Engineer: An asparagine stands out on a methionine-rich helix of our target, a polyketide cyclase from Aurantiacibacter, and a minibinder of 81 residues lies across it.

The target sequence: MFGLFGKKGPAGDGPIIVSHSTLIDCHPEHLYRTVDFGDERCWKKAVGSVERTGEGTFLMRVDMAPDLQFPITVLEAVPEEAYAYECTIEPKVGRLVKSVERYDMSEHEGQTHVTLTMLAEMDPGMTARERKHESEMLMMAGSNALAKLKIHIEEGVETIRQIEAMQ

The starting binder: MSIWDEMFRRELEQNFIIMFYIFRKHKKNDSNVDKLFKLLKKFRKKFNDGDAEEILDLFVDLYSELKKNGFLDDEIEVEEA

Backbone model:
């Protein structure tokens, strides 16, 4: 698959959608509680902070990007099957208006098959070059997120902190 | 450098570090380790010296090499709605 670097998307205003899948050595219940912003064991709390701001809404901060805030609105929460939320970045970064991030999970031979799908709404009027760069950013961010989630569950928080400290 | 540029460079570097970590964990043969180590050195030098297009080109070469040698098991799709 050469879509990460060699495929030029059409110029325009449509959303950008990227998807990543992997197998994680855990049960779907474990994965669900790890991504659930309302759960004490949410993985984002180990690498930043998550503050509840209302029913189904949160404010996330990330240690690696301390100047940014990430307002979160949960859109769907089906235990052990699906978790989806809307996220924005404040202050605005690049041409991204907002994203919807969705985890789909199912049991596969004692492990969890998970797909992370990110749908990004962009500013109107992006050039083809701008759209290519935003797509590459989104692809890398999604790939990094899913890989770190897998490492967090299978190896623990200390391994994630070591990886982040290398930057 | 803009906030976007800083995040882009950070995501690139993190992707590289994670792929290298995964490669080392799976303990592929020594020639593949040496090749990746040389690419890591080139990436870090270009990253420090600042040409974003050169950094992306080098990352593409690294990604292609990892995929060619069977170290990438993720599927990546980009769709335009």
């Amino acid at each position: 698959m050469f879509g990460l670097f060699g495929k030029k998307g059409p110029a325009g205003d449509g959303p950008i959608i990227v998807s990543h899948s992997t197998l994680i050595d855990c049960h779907p219940e474990h994965l669900y509680r790890t991504v659930d912003f309302g759960d004490e064991r949410c993985w984002k709390k180990a690498v930043g902070s998550v503050e509840r701001t209302g029913e189904g809404t949160f404010l996330m901060r990330v240690d690696m990007a301390p100047d940014l805030q990430f307002p979160i609105t949960v859109l769907e929460a089906v235990p052990e099957e699906a978790y989806a939320y809307e996220c924005t970045i404040e202050p605005k970064v690049g041409r991204l208006v907002k994203s919807v991030e969705r985890y789909d999970m199912s049991e596969h031979e004692g492990q969890t098959h998970v797909t992370l799908t990110m749908l990004a709404e962009m500013d109107p009027g992006m050039t083809a070059r701008e759209r290519k760069h935003e797509s590459e950013m989104l692809m890398m961010a999604g790939s990094n997120a899913l890989a770190k989630l897998k490492i967090h569950i299978e190896e623990g928080v200390e391994t994630i902190r070591q990886i982040e400290a290398m930057q | 450098m803009s906030i976007w540029d800083e995040m882009f460079r950070r995501e690139l570097e993190q992707n590289f570090i994670i792929m290298f970590y995964i490669f080392r964990k799976h303990k592929k043969n020594d020639s593949n380790v040496d090749k990746l180590f040389k690419l890591l050195k080139k990436f870090r030098k270009k990253f420090n010296d600042g040409d974003a297009e050169e950094i992306l080109d080098l990352f593409v070469d690294l990604y292609s090499e990892l995929k060619k040698n069977g170290f990438l098991d993720d599927e990546i799709e980009v769709e335009e709605a």

How is each substitution judged?

Analyst: Against the reference, meaning the best design so far. The structures, and the binding verdicts drawn from their interfaces, are computed, not measured.

Engineer: The first step is Q14F+E53Y. Binder Gln14 hydrogen-bonds to target Lys148 and Gln167, and Glu53 forms a salt bridge with target Arg129. What happens?

Analyst: The pair is predicted to bind worse. Phe14 packs against target Ile163 and its neighbours, and Tyr53 against His133, but the polar links disappear. Either loss could be responsible.

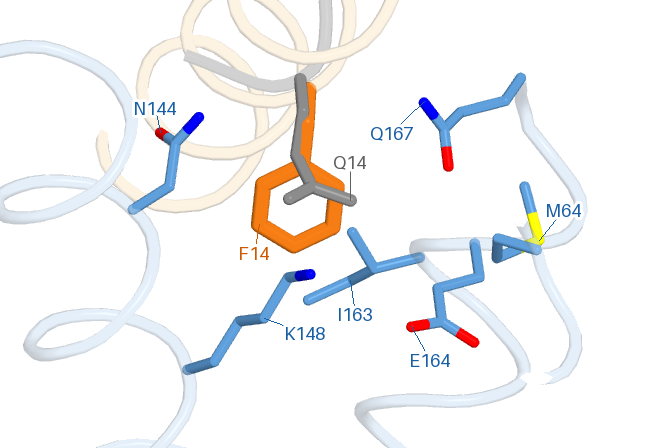
Q14F near target Lys148, Ile163 and Gln167, with the old side chain gray, the new one orange and target residues blue. The close-ups each come from a single predicted structure, whose polar contacts are dashed; only those that persist from model to model count as bonds in the text.

Engineer: And Y63V+E79Y? Binder Tyr63 has no steady partner, while Glu79 pairs backbone to backbone with target Ile17.

Analyst: It scores level with the reference, which stays. Tyr79 keeps the pairing, presumably because that bond needs no particular side chain.

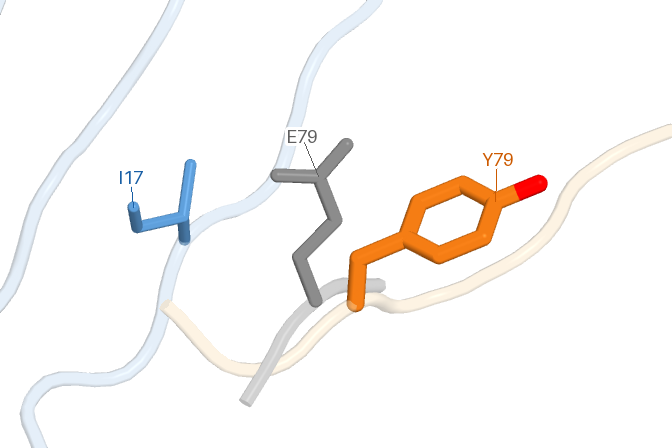
E79Y beside target Ile17.

Engineer: In N15S+I17K, binder Asn15 hydrogen-bonds to target Asn144, and the binder's Ile17 rests on target Met166 and Gln167.

Analyst: This design is predicted to bind better and becomes the reference. Ser15 still bonds to Asn144. Lys17 lies along target Ile163 and Met166 and hydrogen-bonds to the backbone of Glu164 and Met166. Lysine's greasy stem and amino tip may suit this helix end, though Ser15 could share the credit.

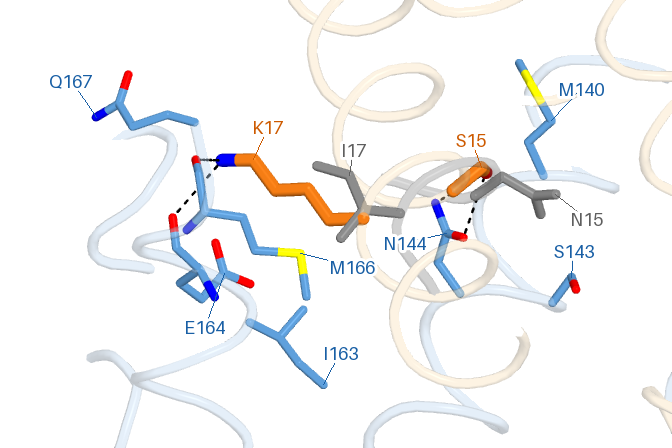
N15S+I17K with target Asn144, Ile163, Glu164 and Met166.

Engineer: What about R10F+S15L? Binder Arg10 touches target Met64 and bonds to its backbone, and Ser15 holds Asn144.

Analyst: Both are predicted to be tolerated, without displacing the reference. Phe10 meets Met64 and Leu15 meets target Met140, so packing may offset the lost hydrogen bonds.

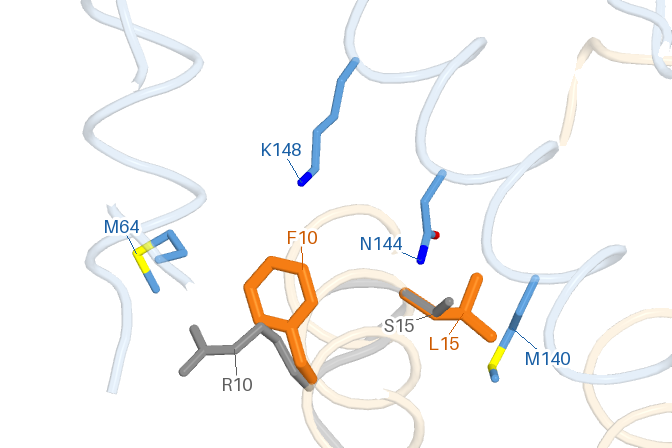
R10F+S15L near target Met64, Met140 and Asn144.

Engineer: Take F20Y+E79W. Binder Phe20 leans on target Met166, and Glu79 on target Ile17.

Analyst: The prediction hardly moves, and neither is kept. Both retain their partners, and Trp79 also reaches target Ser19, apparently to little effect.

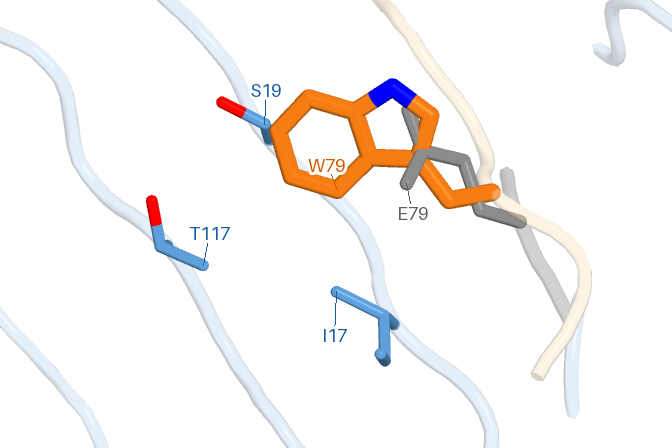
E79W beside target Ile17 and Ser19.

Engineer: How does D57Y+E75Y fare? Binder Asp57 has no lasting contact, and Glu75 pairs with the backbone of target Ser21.

Analyst: About the same in silico, so the reference stands. The binder shifts, with Tyr75 touching target Ala147 and bonding through its backbone to Thr22. Tyr57 finds no steady partner.

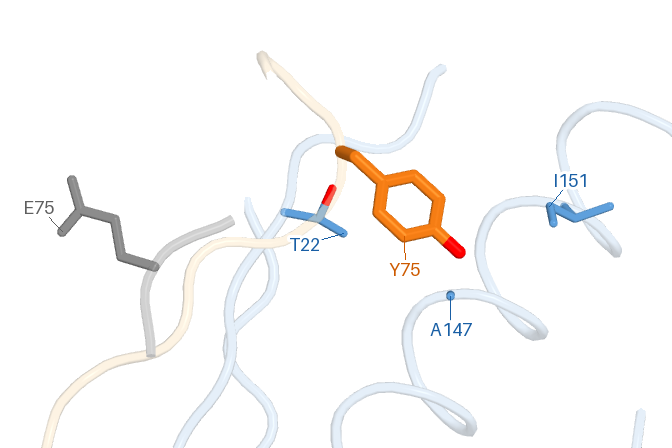
E75Y near target Thr22 and Ala147, with the old binder overlaid on the new pose.

Engineer: L12Q+E75Q changes that same strand position, along with binder Leu12, which sits on target Met140.

Analyst: It scores alongside the reference and is set aside. Gln12 still covers Met140, while Gln75 only grazes target Thr22 and Leu23. The Ser21 pairing seems dispensable.

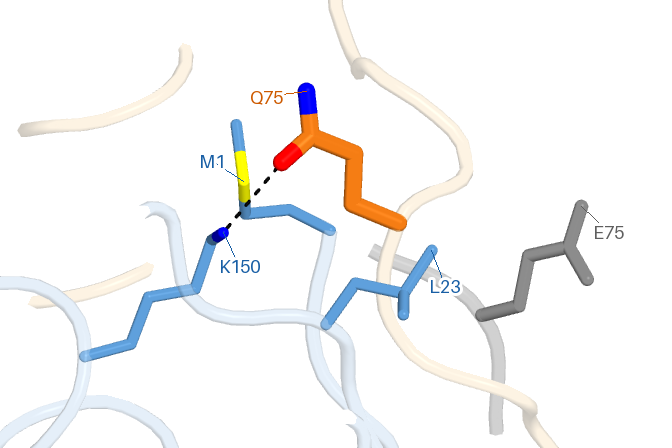
E75Q near target Leu23 and Lys150, with the old binder overlaid on the new pose.

Engineer: And Q14L+Y63N? Binder Gln14 now touches target Met64 and bonds to Lys148 and Glu164, and Tyr63 touches target Leu4.

Analyst: These are predicted to be tolerated, and the reference is unchanged. Leu14 packs against target Asn144 and Lys148, while Asn63 loses contact. Position 14 can evidently forgo its hydrogen bonds, which points the first step's loss toward phenylalanine's bulk or the removal of Glu53.

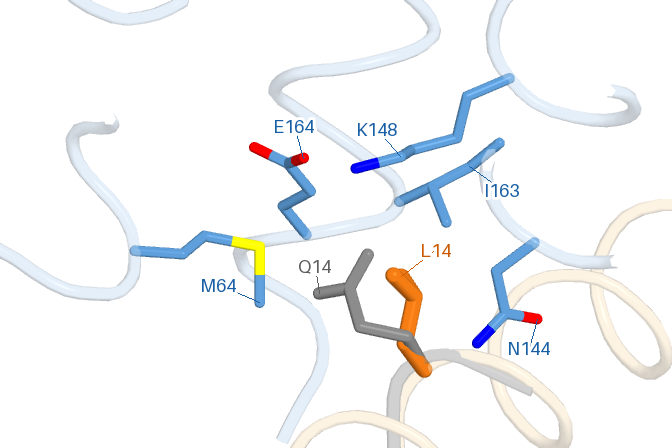
Q14L among target Met64, Asn144, Lys148 and Glu164.

Engineer: Consider H26A+F59Y. Binder His26 has no stable contact, and Phe59 rests on target Met140.

Analyst: The modelled interface improves, and both carry forward. Tyr59 spans target Met139 and Met140 and hydrogen-bonds to Ser143. A ring on methionines with an added hydroxyl is a plausible cause, but Ala26 may contribute.

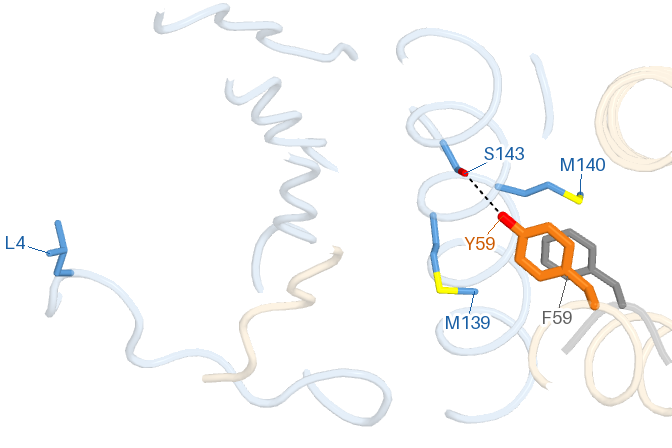
F59Y with target Met139, Met140 and Ser143.

Engineer: What of M7F+Y21H? Binder Met7 contacts target Leu68 and Val93. Tyr21 lies against target Ile151, Thr159, Ile163 and Met166 and bonds to Glu155.

Analyst: That combination underperforms in silico and is dropped. His21 keeps the hydrogen bond but loses Thr159 and Met166, while Phe7 adds target Ile89 and Met137. The smaller ring may underfill its patch, or Phe7 may disturb its neighbours.

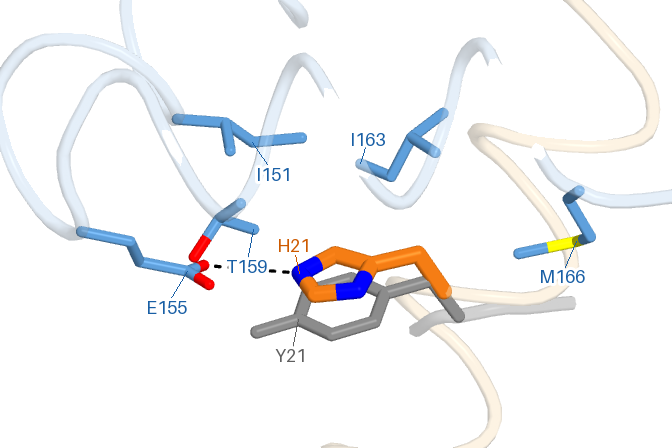
Y21H against target Ile151, Glu155, Thr159 and Ile163.

Engineer: With K17E+I76V, binder Lys17 starts out bonded to the backbone of target Glu164, and Ile76 packed against target His20 and Met139.

Analyst: It scores below the reference. Val76 keeps both partners, but Glu17 retains only target Met166, and binder Tyr59 loses its bond to Ser143. A carboxylate cannot donate a hydrogen bond to a backbone carbonyl, making K17E the likelier cause.

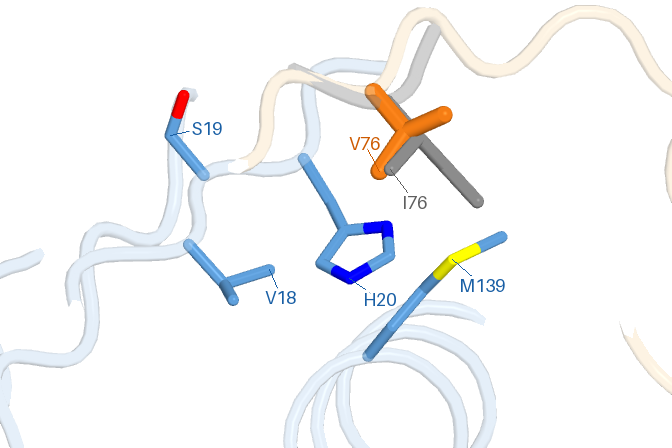
I76V beside target His20 and Met139.

Engineer: How about F8V+E80A? Binder Phe8 covers target Met137 and Met140, and Glu80 just brushes target Gly9 and Pro10.

Analyst: The pair outperforms the reference in silico and replaces it. Val8 touches only Met137, and Ala80 settles on Pro10. Binder Glu53 and Leu56 gain contact with target His133, although Tyr59 loses its Ser143 bond. Perhaps a smaller residue at position 8 lets the helices seat closer, but neither substitution is isolated.

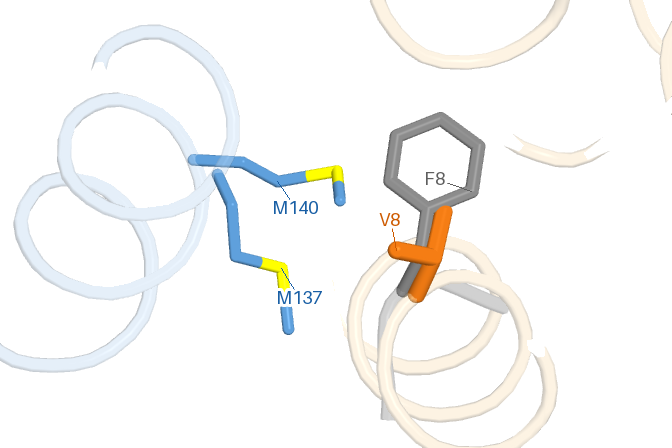
F8V near target Met137 and Met140.

Engineer: Then E53Q+Y59F. Binder Glu53 bridges to target Arg129 and touches His133, and Tyr59 sits on target Met140.

Analyst: Together they are predicted to be damaging and are not kept. Gln53 retains His133 without the salt bridge, and Phe59 contacts Met139 and Met140. Since the tyrosine's hydrogen bond is already absent, the lost charge seems the better explanation.

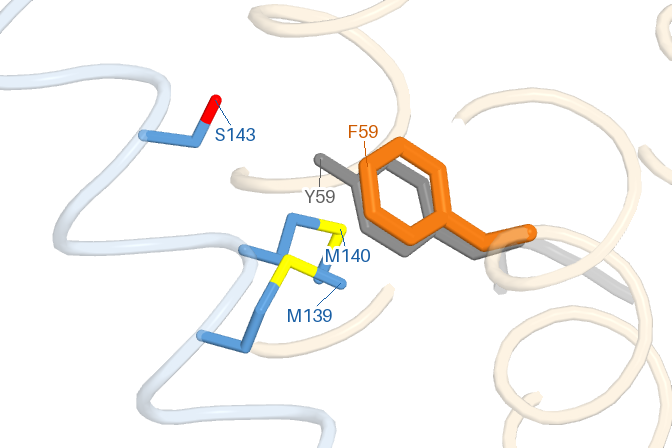
Y59F with target Met139, Met140 and Ser143.

Engineer: And E75I+I76Q? Binder Glu75 pairs with target Ser21, while Ile76 nestles against target Leu4, His20 and Met139.

Analyst: Predicted binding is much the same, so the reference holds. Ile75 picks up His20, Gln76 merely skims target Ser19, and neighbouring strand contacts fall away. The contacts don't explain why this costs so little.

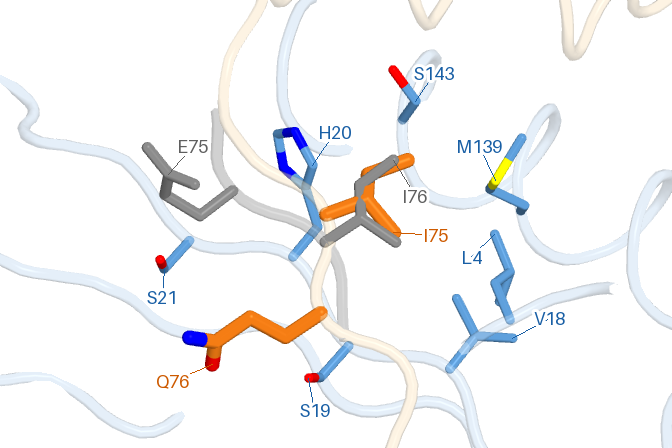
E75I+I76Q along target Ser19, His20, Ser21 and Met139.

Engineer: What does D57Y+Y59L do? Binder Asp57 now forms a salt bridge with target Lys132 and a hydrogen bond with His133, close to the like-charged Glu136. Tyr59 still rests on target Met140.

Analyst: The modelled interface deteriorates sharply. Both new side chains scarcely reach the target, and binder Trp4 loses its bond to target Glu134. D57Y is tolerated in the earlier step, where Asp57 has no partners, so the damage may reflect losing its newer contacts, the ring at position 59, or both.

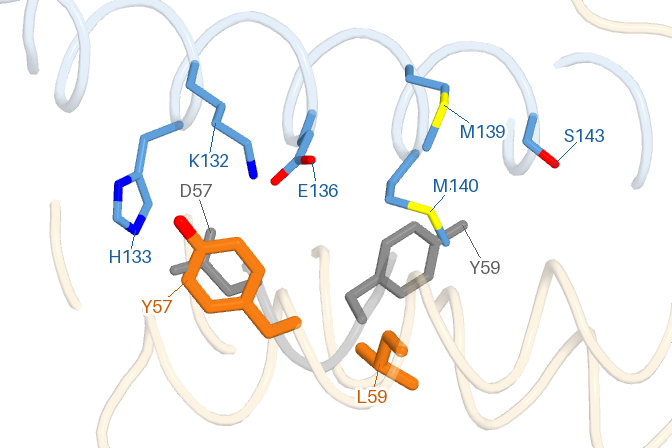
D57Y+Y59L near target Lys132, His133, Glu136 and Met140.

Engineer: Which design comes out best overall?

Analyst: The one carrying F8V+N15S+I17K+H26A+F59Y+E80A. It is predicted to bind far better than the start, with a confidently modelled interface.

Its sequence: MSIWDEMVRRELEQSFKIMFYIFRKAKKNDSNVDKLFKLLKKFRKKFNDGDAEEILDLYVDLYSELKKNGFLDDEIEVEAA

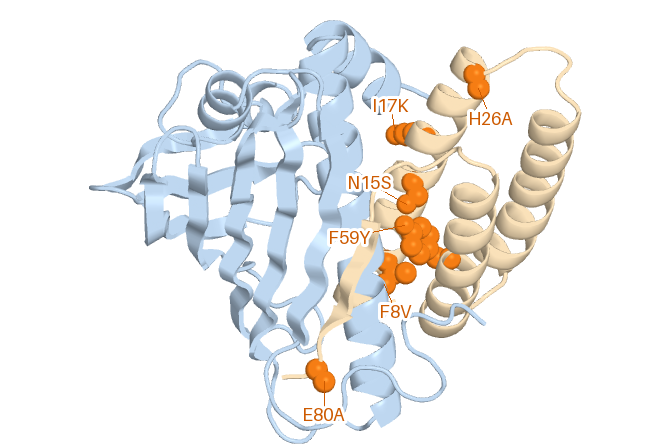
The final complex, with the target pale blue, the binder pale orange and side chains that differ from the start as orange spheres.

Engineer: So what does this target want from a binder?

Analyst: The predictions favor a first helix with Trp4 against target Val93 and Glu134, Glu11 and Ser15 bonding to target Asn144, and Tyr21 filling the patch around target Ile151. They lean toward a small hydrophobic residue at position 8 and a long hydrogen-bond donor at 17. On the binder's third helix, they favor acids at 53 and 57, facing target Arg129 and Lys132, and an aromatic ring at 59 over target Met140. The binder's strand pairs through its backbone and accepts varied side chains.

Because the substitutions come in pairs, these preferences are inferences. On that footing, the predictions argue against an acid at 17, a smaller ring at 21 combined with more bulk at 7, removing the charge at 53, and above all giving up the acid at 57 together with the ring at 59.